The surface that the binder covered on this Actinomycetes phage tail protein ran from a hydrophobic patch, past a loop rich in glycine and aspartate, onto a set of strands. The binder was a helical minibinder of 72 residues. Every structure and binding outcome described here was predicted by computation rather than measured.

Target sequence: MAFVHGKGTAVTIDGGDLSVYTNNVAFNRSADTHDVTTFGKGSKVYAAGLKDGTGTVSGIYDNTALVSPGAVLRPLVGAAAVQLVYMPEGAGTGKPVATVDVLVTGYEETAPVADMVTWSCSLQFSDDIADTVGV

Starting binder sequence: SSLFEEMMRLFREGKENDYPLESWREIVEYWNENKDSFSKEERKEIKRVARAFLAEAREVNKERYRREREAQ

Predicted complex (target, then binder):
Amino acid sequence: MAFVHGKGTAVTIDGGDLSVYTNNVAFNRSADTHDVTTFGKGSKVYAAGLKDGTGTVSGIYDNTALVSPGAVLRPLVGAAAVQLVYMPEGAGTGKPVATVDVLVTGYEETAPVADMVTWSCSLQFSDDIADTVGV
Amino acid sequence: SSLFEEMMRLFREGKENDYPLESWREIVEYWNENKDSFSKEERKEIKRVARAFLAEAREVNKERYRREREAQ
């Protein structure tokens, strides 16, 4: 069963619901490594460093929309960290929820094509991702 | 109009239910289906109410998710 409408992914940033405008969410997670190689080793030895992550939330909205995604996101560009909440199976008791503090590092809109505006939001994760379930 | 009153009912229902995420989705769907049938004055009022609704929903949901994360 494919998600179509009404059962889709939910996403909020700083409590602002972006789900109705969103058609793509991409998260990228990484960790640094540190070279801790000592004398006499034949190969490099690494220790784990700090974790890091970035993300993109993007989609389209109708030029005649009631409210646009920019109403949530534009004030957040360059602001202090806020909470991202991602619900890949939508809201619901026992359904997966990912929560992470993010800095909104960019917000873009492109010129309309047939009255539809493409938008994208760039995110820098701050601190750990919490994996929980809906209440 | 009866369409206008249904929009207002959807906003009230969302508020009464403490702003579940699906309330905004329902409101947006109803708007998209019916926006050409509202008068100029009705559209103005719907937009005013929507902005107020979203401002409150944002604060309620921000606090809800903060608490839910901390509880787990």

In the starting model, the binder's second helix lay against target Val20 and Leu66. Its third helix ran from Leu66 past target Asp14 to the strands bearing Val85, Met87 and Asp101. Each design was made from the template, meaning the best binder so far, and compared with it.

The first design carried Q72E and was predicted to perform far worse against the target than the template. Gln72, the binder's C-terminal residue, had rested on target Thr132 and hydrogen-bonded to the backbone of Val133. Glutamate kept the packing but lost that bond, perhaps because a carboxylate cannot donate hydrogen bonds as an amide can. Binder Arg69 also lost its hydrogen bond to target Gln83.

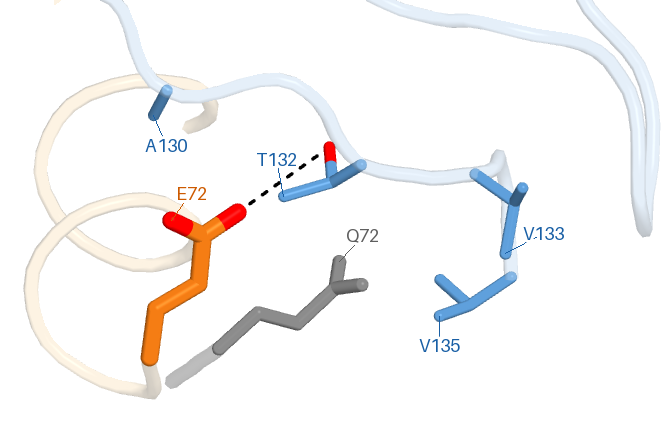
Q72E beside target Thr132, Val133 and Val135, with the old side chain in gray, the new one in orange and target residues in blue. The close-ups each come from a single predicted structure, whose polar contacts are dashed; a bond that most other predictions lack is treated as absent in the text.

For K47R, N61H and R69L together, the predicted binding outlook was strongly negative. No reliable pose emerged. Binder Lys47 and Asn61 had only grazed the target, whereas Arg69 had hydrogen-bonded to target Gln83 and formed a salt bridge with Asp101. Leucine can do neither, making R69L a plausible cause, though it was not tested alone.

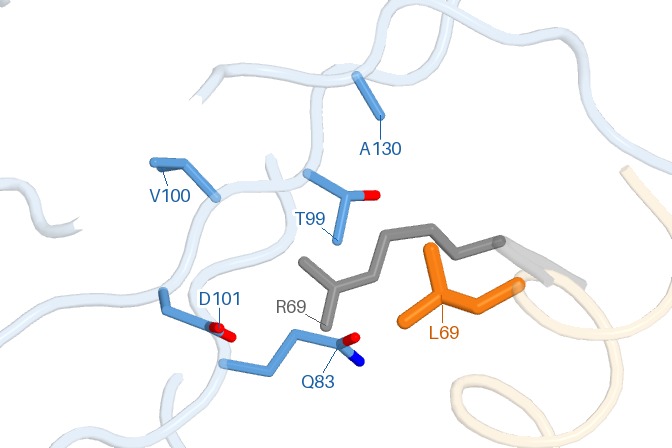
R69L laid onto the earlier pose, near target Gln83, Thr99 and Asp101.

With R25K, the binder was predicted to hold the target more tightly. Arg25, on the second helix, had packed against target Val20, while lysine kept the positive charge and only brushed that residue. The contacts did not explain the gain. This design became the template.

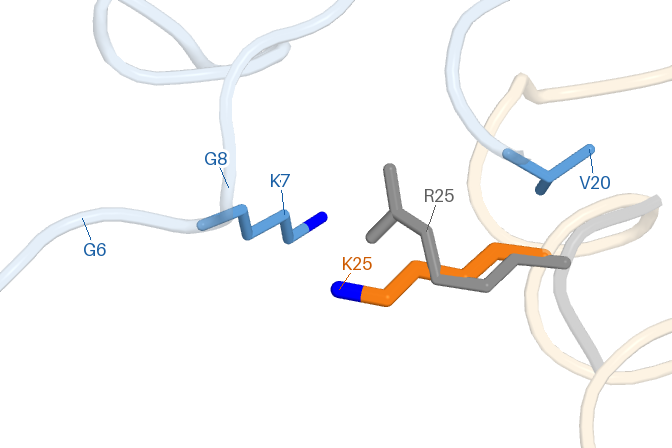
R25K near target Lys7, Gly8 and Val20.

With E68R in place, computed binding was far weaker than for the template. Glu68, late in the third helix, had packed on target Val135. Arginine found no stable contact, and binder Gln72 lost its hydrogen bond to target Val133. The longer, oppositely charged side chain may have unsettled this end of the binder.

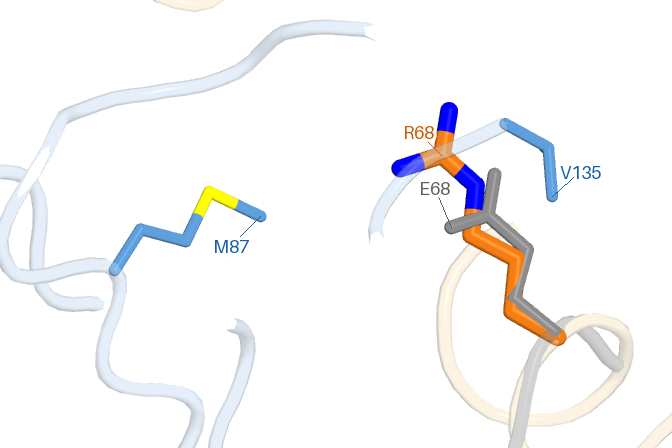
E68R with target Met87 and Val135.

Once the binder took on Y65W, its predicted engagement with the target was severely impaired. Tryptophan lay on target Val85 and Met87 just as binder Tyr65 had, so the contacts offered no explanation. The larger double ring may have fitted poorly against these strands.

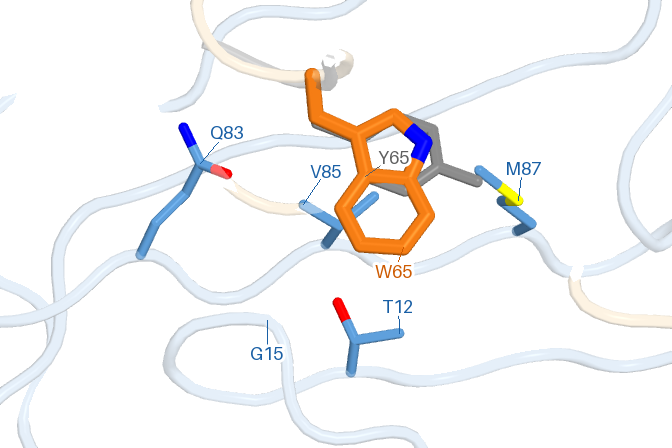
Y65W among target Thr12, Val85 and Met87.

The W24Y form was expected to perform far worse than the template. Trp24, on the second helix, had spanned target Asp17, Val20 and Leu66, and with tyrosine the complex could not be modelled with confidence. A single ring probably covered too little of this largely hydrophobic area.

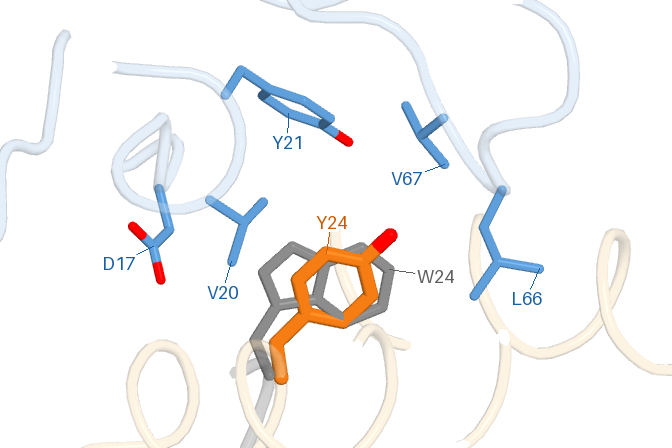
W24Y superimposed on the earlier pose, with target Asp17, Val20 and Leu66.

The computed outlook for Q72H was negative. Like glutamate, histidine stayed on target Thr132 but lost the hydrogen bond to the Val133 backbone, suggesting that glutamine's flexible reach mattered as well as its polarity. A new hydrogen bond from binder Asn61 to the backbone of target Gly15 did not compensate.

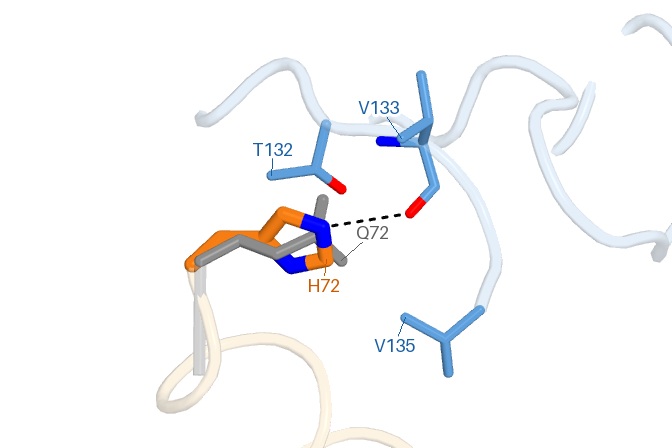
Q72H next to target Thr132, Val133 and Val135.

A design combining K25F, N61S and K62R was predicted to bind far more loosely. It had no dependable pose. Binder Lys25 and Asn61 had made only glancing contacts, while Lys62 had formed a salt bridge with target Asp14. Arginine retained that charge in a different shape, but the three effects could not be separated.

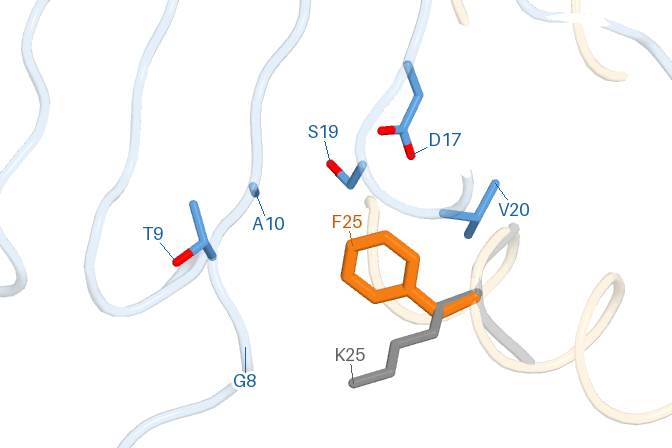
K25F placed on the earlier pose, near target Ala10, Asp17 and Val20.

With Y65F in place, modelled binding was about the same as for the template. Phenylalanine kept the packing on target Val85 and Met87 and also touched Thr12. The tyrosine hydroxyl thus appeared dispensable, as would suit a mostly nonpolar site. The template stayed unchanged.

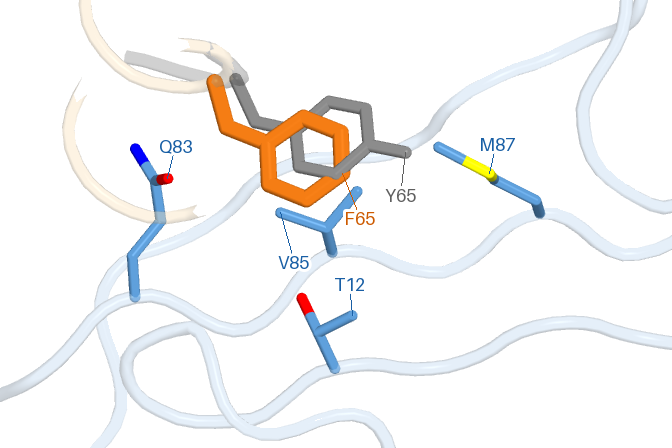
Y65F with target Thr12, Val85 and Met87.

When the binder took on I27L, A57V and N61A, its expected engagement was badly impaired. Binder Ile27 had lain at the edge of target Leu66, and Ala57 and Asn61 at the edge of Gly15. Such light contacts did not explain why the pose became uncertain, and no single mutation could be blamed.

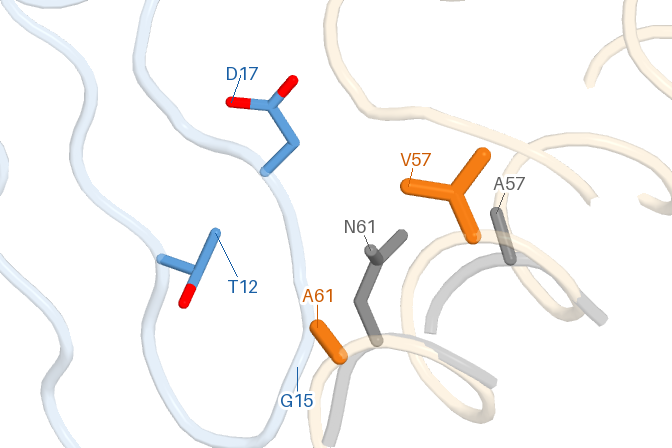
N61A and A57V laid onto the earlier pose, beside target Thr12, Gly15 and Asp17.

The form with L54G, K62E and Y65I performed far worse than the template in the predictions. No credible pose was found. Glycine removed the side chain that had covered target Val67, glutamate put a negative charge where lysine had paired with target Asp14, and isoleucine replaced the ring on target Val85 and Met87. Any of these could have contributed.

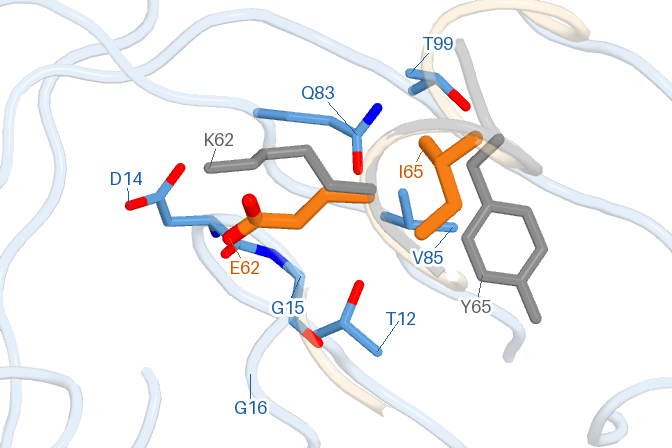
Y65I and K62E overlaid on the earlier pose, with target Asp14, Gly15 and Val85.

For A57E, the predicted outlook was sharply negative. Ala57, in the third helix, had only skimmed target Gly15, yet glutamate left the binder without a settled pose. A long acidic side chain was probably unwelcome beside a loop that already carried target Asp14 and Asp17.

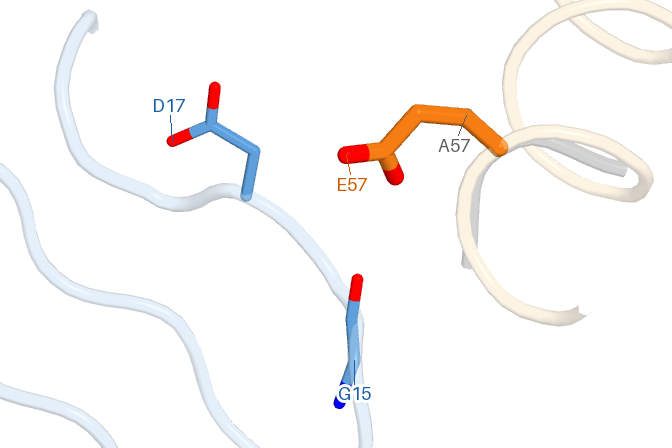
A57E set on the earlier pose, next to target Gly15 and Asp17.

With L54P, the binder was expected to hold the target far more loosely. Binder Leu54 had packed on target Val67, and the proline form could not be placed reliably. Proline lacks the backbone hydrogen that a helix needs, so it may have distorted the third helix as well as shrinking that contact.

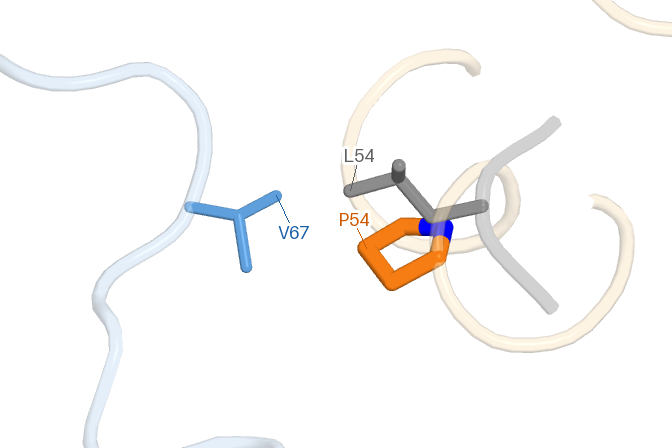
L54P laid onto the earlier pose, beside target Val67.

With K62Y in place, predicted binding was much weaker than for the template. The model gave no trustworthy pose. Tyrosine could not reproduce the salt bridge from binder Lys62 to target Asp14, and its ring may have crowded the loop.

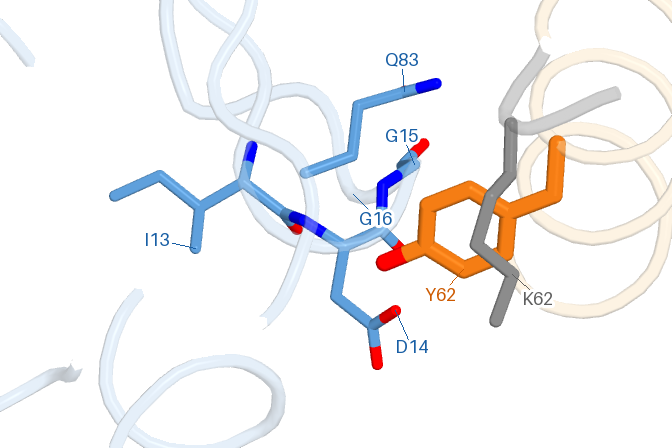
K62Y superimposed on the earlier pose, near target Asp14, Gly15 and Gln83.

When the binder took on K25R, W31F and Y65W, its computed engagement was greatly impaired. Arg25 regained its packing on target Val20. Phe31 stayed on target Leu66 but, lacking tryptophan's ring nitrogen, lost a hydrogen bond to the Thr64 backbone. Trp65 lay on target Thr12, Val85 and Met87. Since this design undid an earlier gain and repeated an unfavorable mutation, it said little about W31F itself.

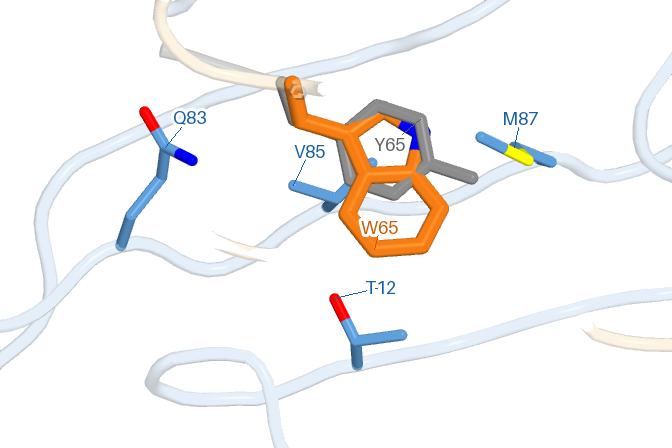
Y65W with target Thr12, Gln83, Val85 and Met87.

The E68H form was predicted to perform worse than the template. Histidine kept the contact with target Val135, added Val97 and Thr132, and hydrogen-bonded to the Val133 backbone. A richer set of contacts therefore did not ensure a better design. Both replacements of Glu68 removed a negative charge, which may have mattered.

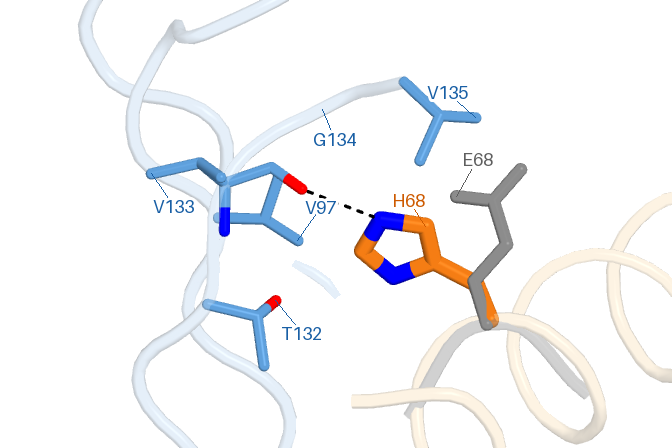
E68H among target Val97, Thr132, Val133 and Val135.

For M7L, L54F and Y65F together, the predicted outlook was positive. Position 7, in the first helix, gave up a faint contact with target Leu66. Phe54 packed on target Val67 as leucine had, and Phe65 stayed on Val85 and Met87. Binder Trp24 shifted from target Val20 and Leu66 toward Gly16 and hydrogen-bonded to the Asp17 backbone, while binder Glu29 reached Val20. Y65F alone had been neutral, which pointed to the other mutations or to the combination. All three were carried into the new template.

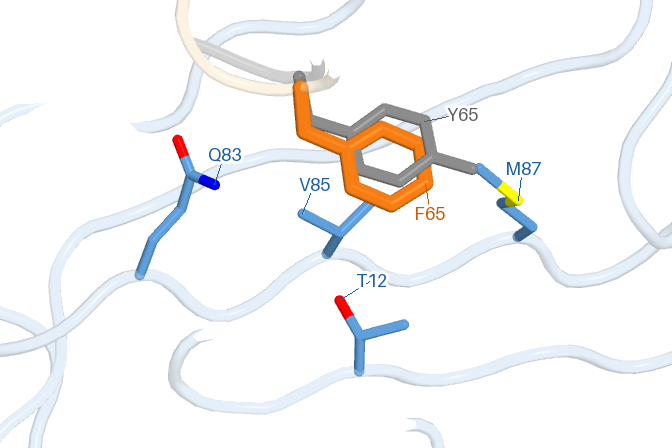
Y65F against target Thr12, Gln83, Val85 and Met87.

With A57V, the binder was predicted to hold the target about as well as the template. Valine, like alanine, only grazed target Gly15. Elsewhere, binder Phe54 gained target Leu66 and binder Leu21 lost target Asp17. A small uncharged residue seemed acceptable where glutamate had not been, but the mutation was not kept.

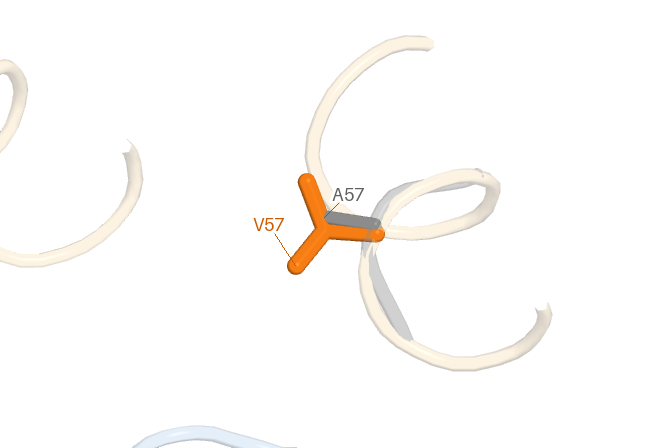
A57V, with no target residue close enough to be drawn.

With Q72V in place, expected binding was weaker than for the template. Valine still touched target Thr132 but lost both the packing and the hydrogen bond at Val133, and binder Glu68 slipped off target Val135. Every replacement of Gln72 had lost that bond, suggesting that it helped secure the binder's end.

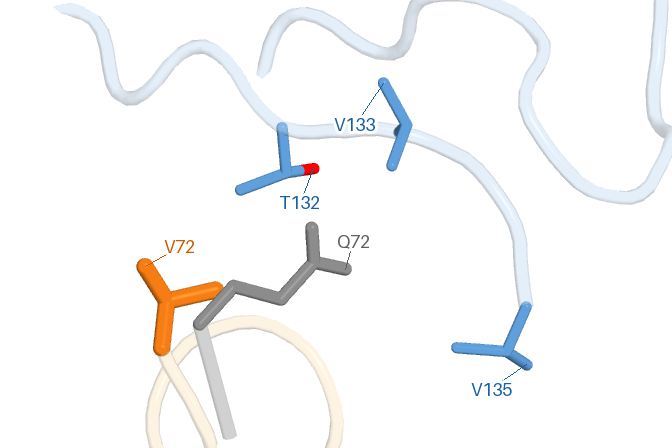
Q72V beside target Thr132, Val133 and Val135.

The best design overall carried M7L, R25K, L54F and Y65F. It was predicted to bind far better than the starting binder, and its interface was modelled with confidence.

Final binder sequence: SSLFEELMRLFREGKENDYPLESWKEIVEYWNENKDSFSKEERKEIKRVARAFFAEAREVNKERFRREREAQ

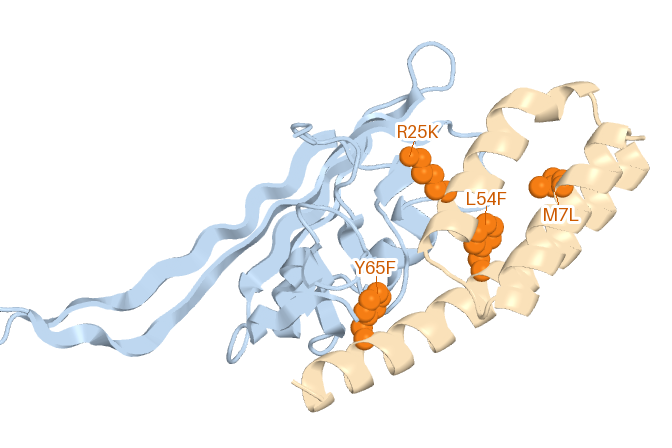
The whole final complex, with the target in pale blue, the binder in pale orange and the side chains that differ from the start as orange spheres.

For this target, the predictions favored hydrophobic cover at one end of the site and well-placed polar groups along the rest. Binder Val28, Trp31, Ile46, Ala50 and Phe54 covered the patch around target Val20, Leu66 and Val67, with Lys35 pairing with target Asp62 at its rim. Tryptophan was preferred to tyrosine at binder position 24, and lysine to arginine at 25. Binder Arg58 and Lys62 met target Asp14, and Arg69 met Asp101, although only position 62 of these was changed alone. Over target Val85 and Met87, position 65 suited a single aromatic ring. Near the target's C-terminus, binder Glu68 and Gln72 outperformed every replacement tried.

The predictions argued against proline at binder position 54, an acidic residue at 57, tyrosine at 62 and tryptophan at 65, and against giving up the hydrogen bond from Gln72 to the target's backbone.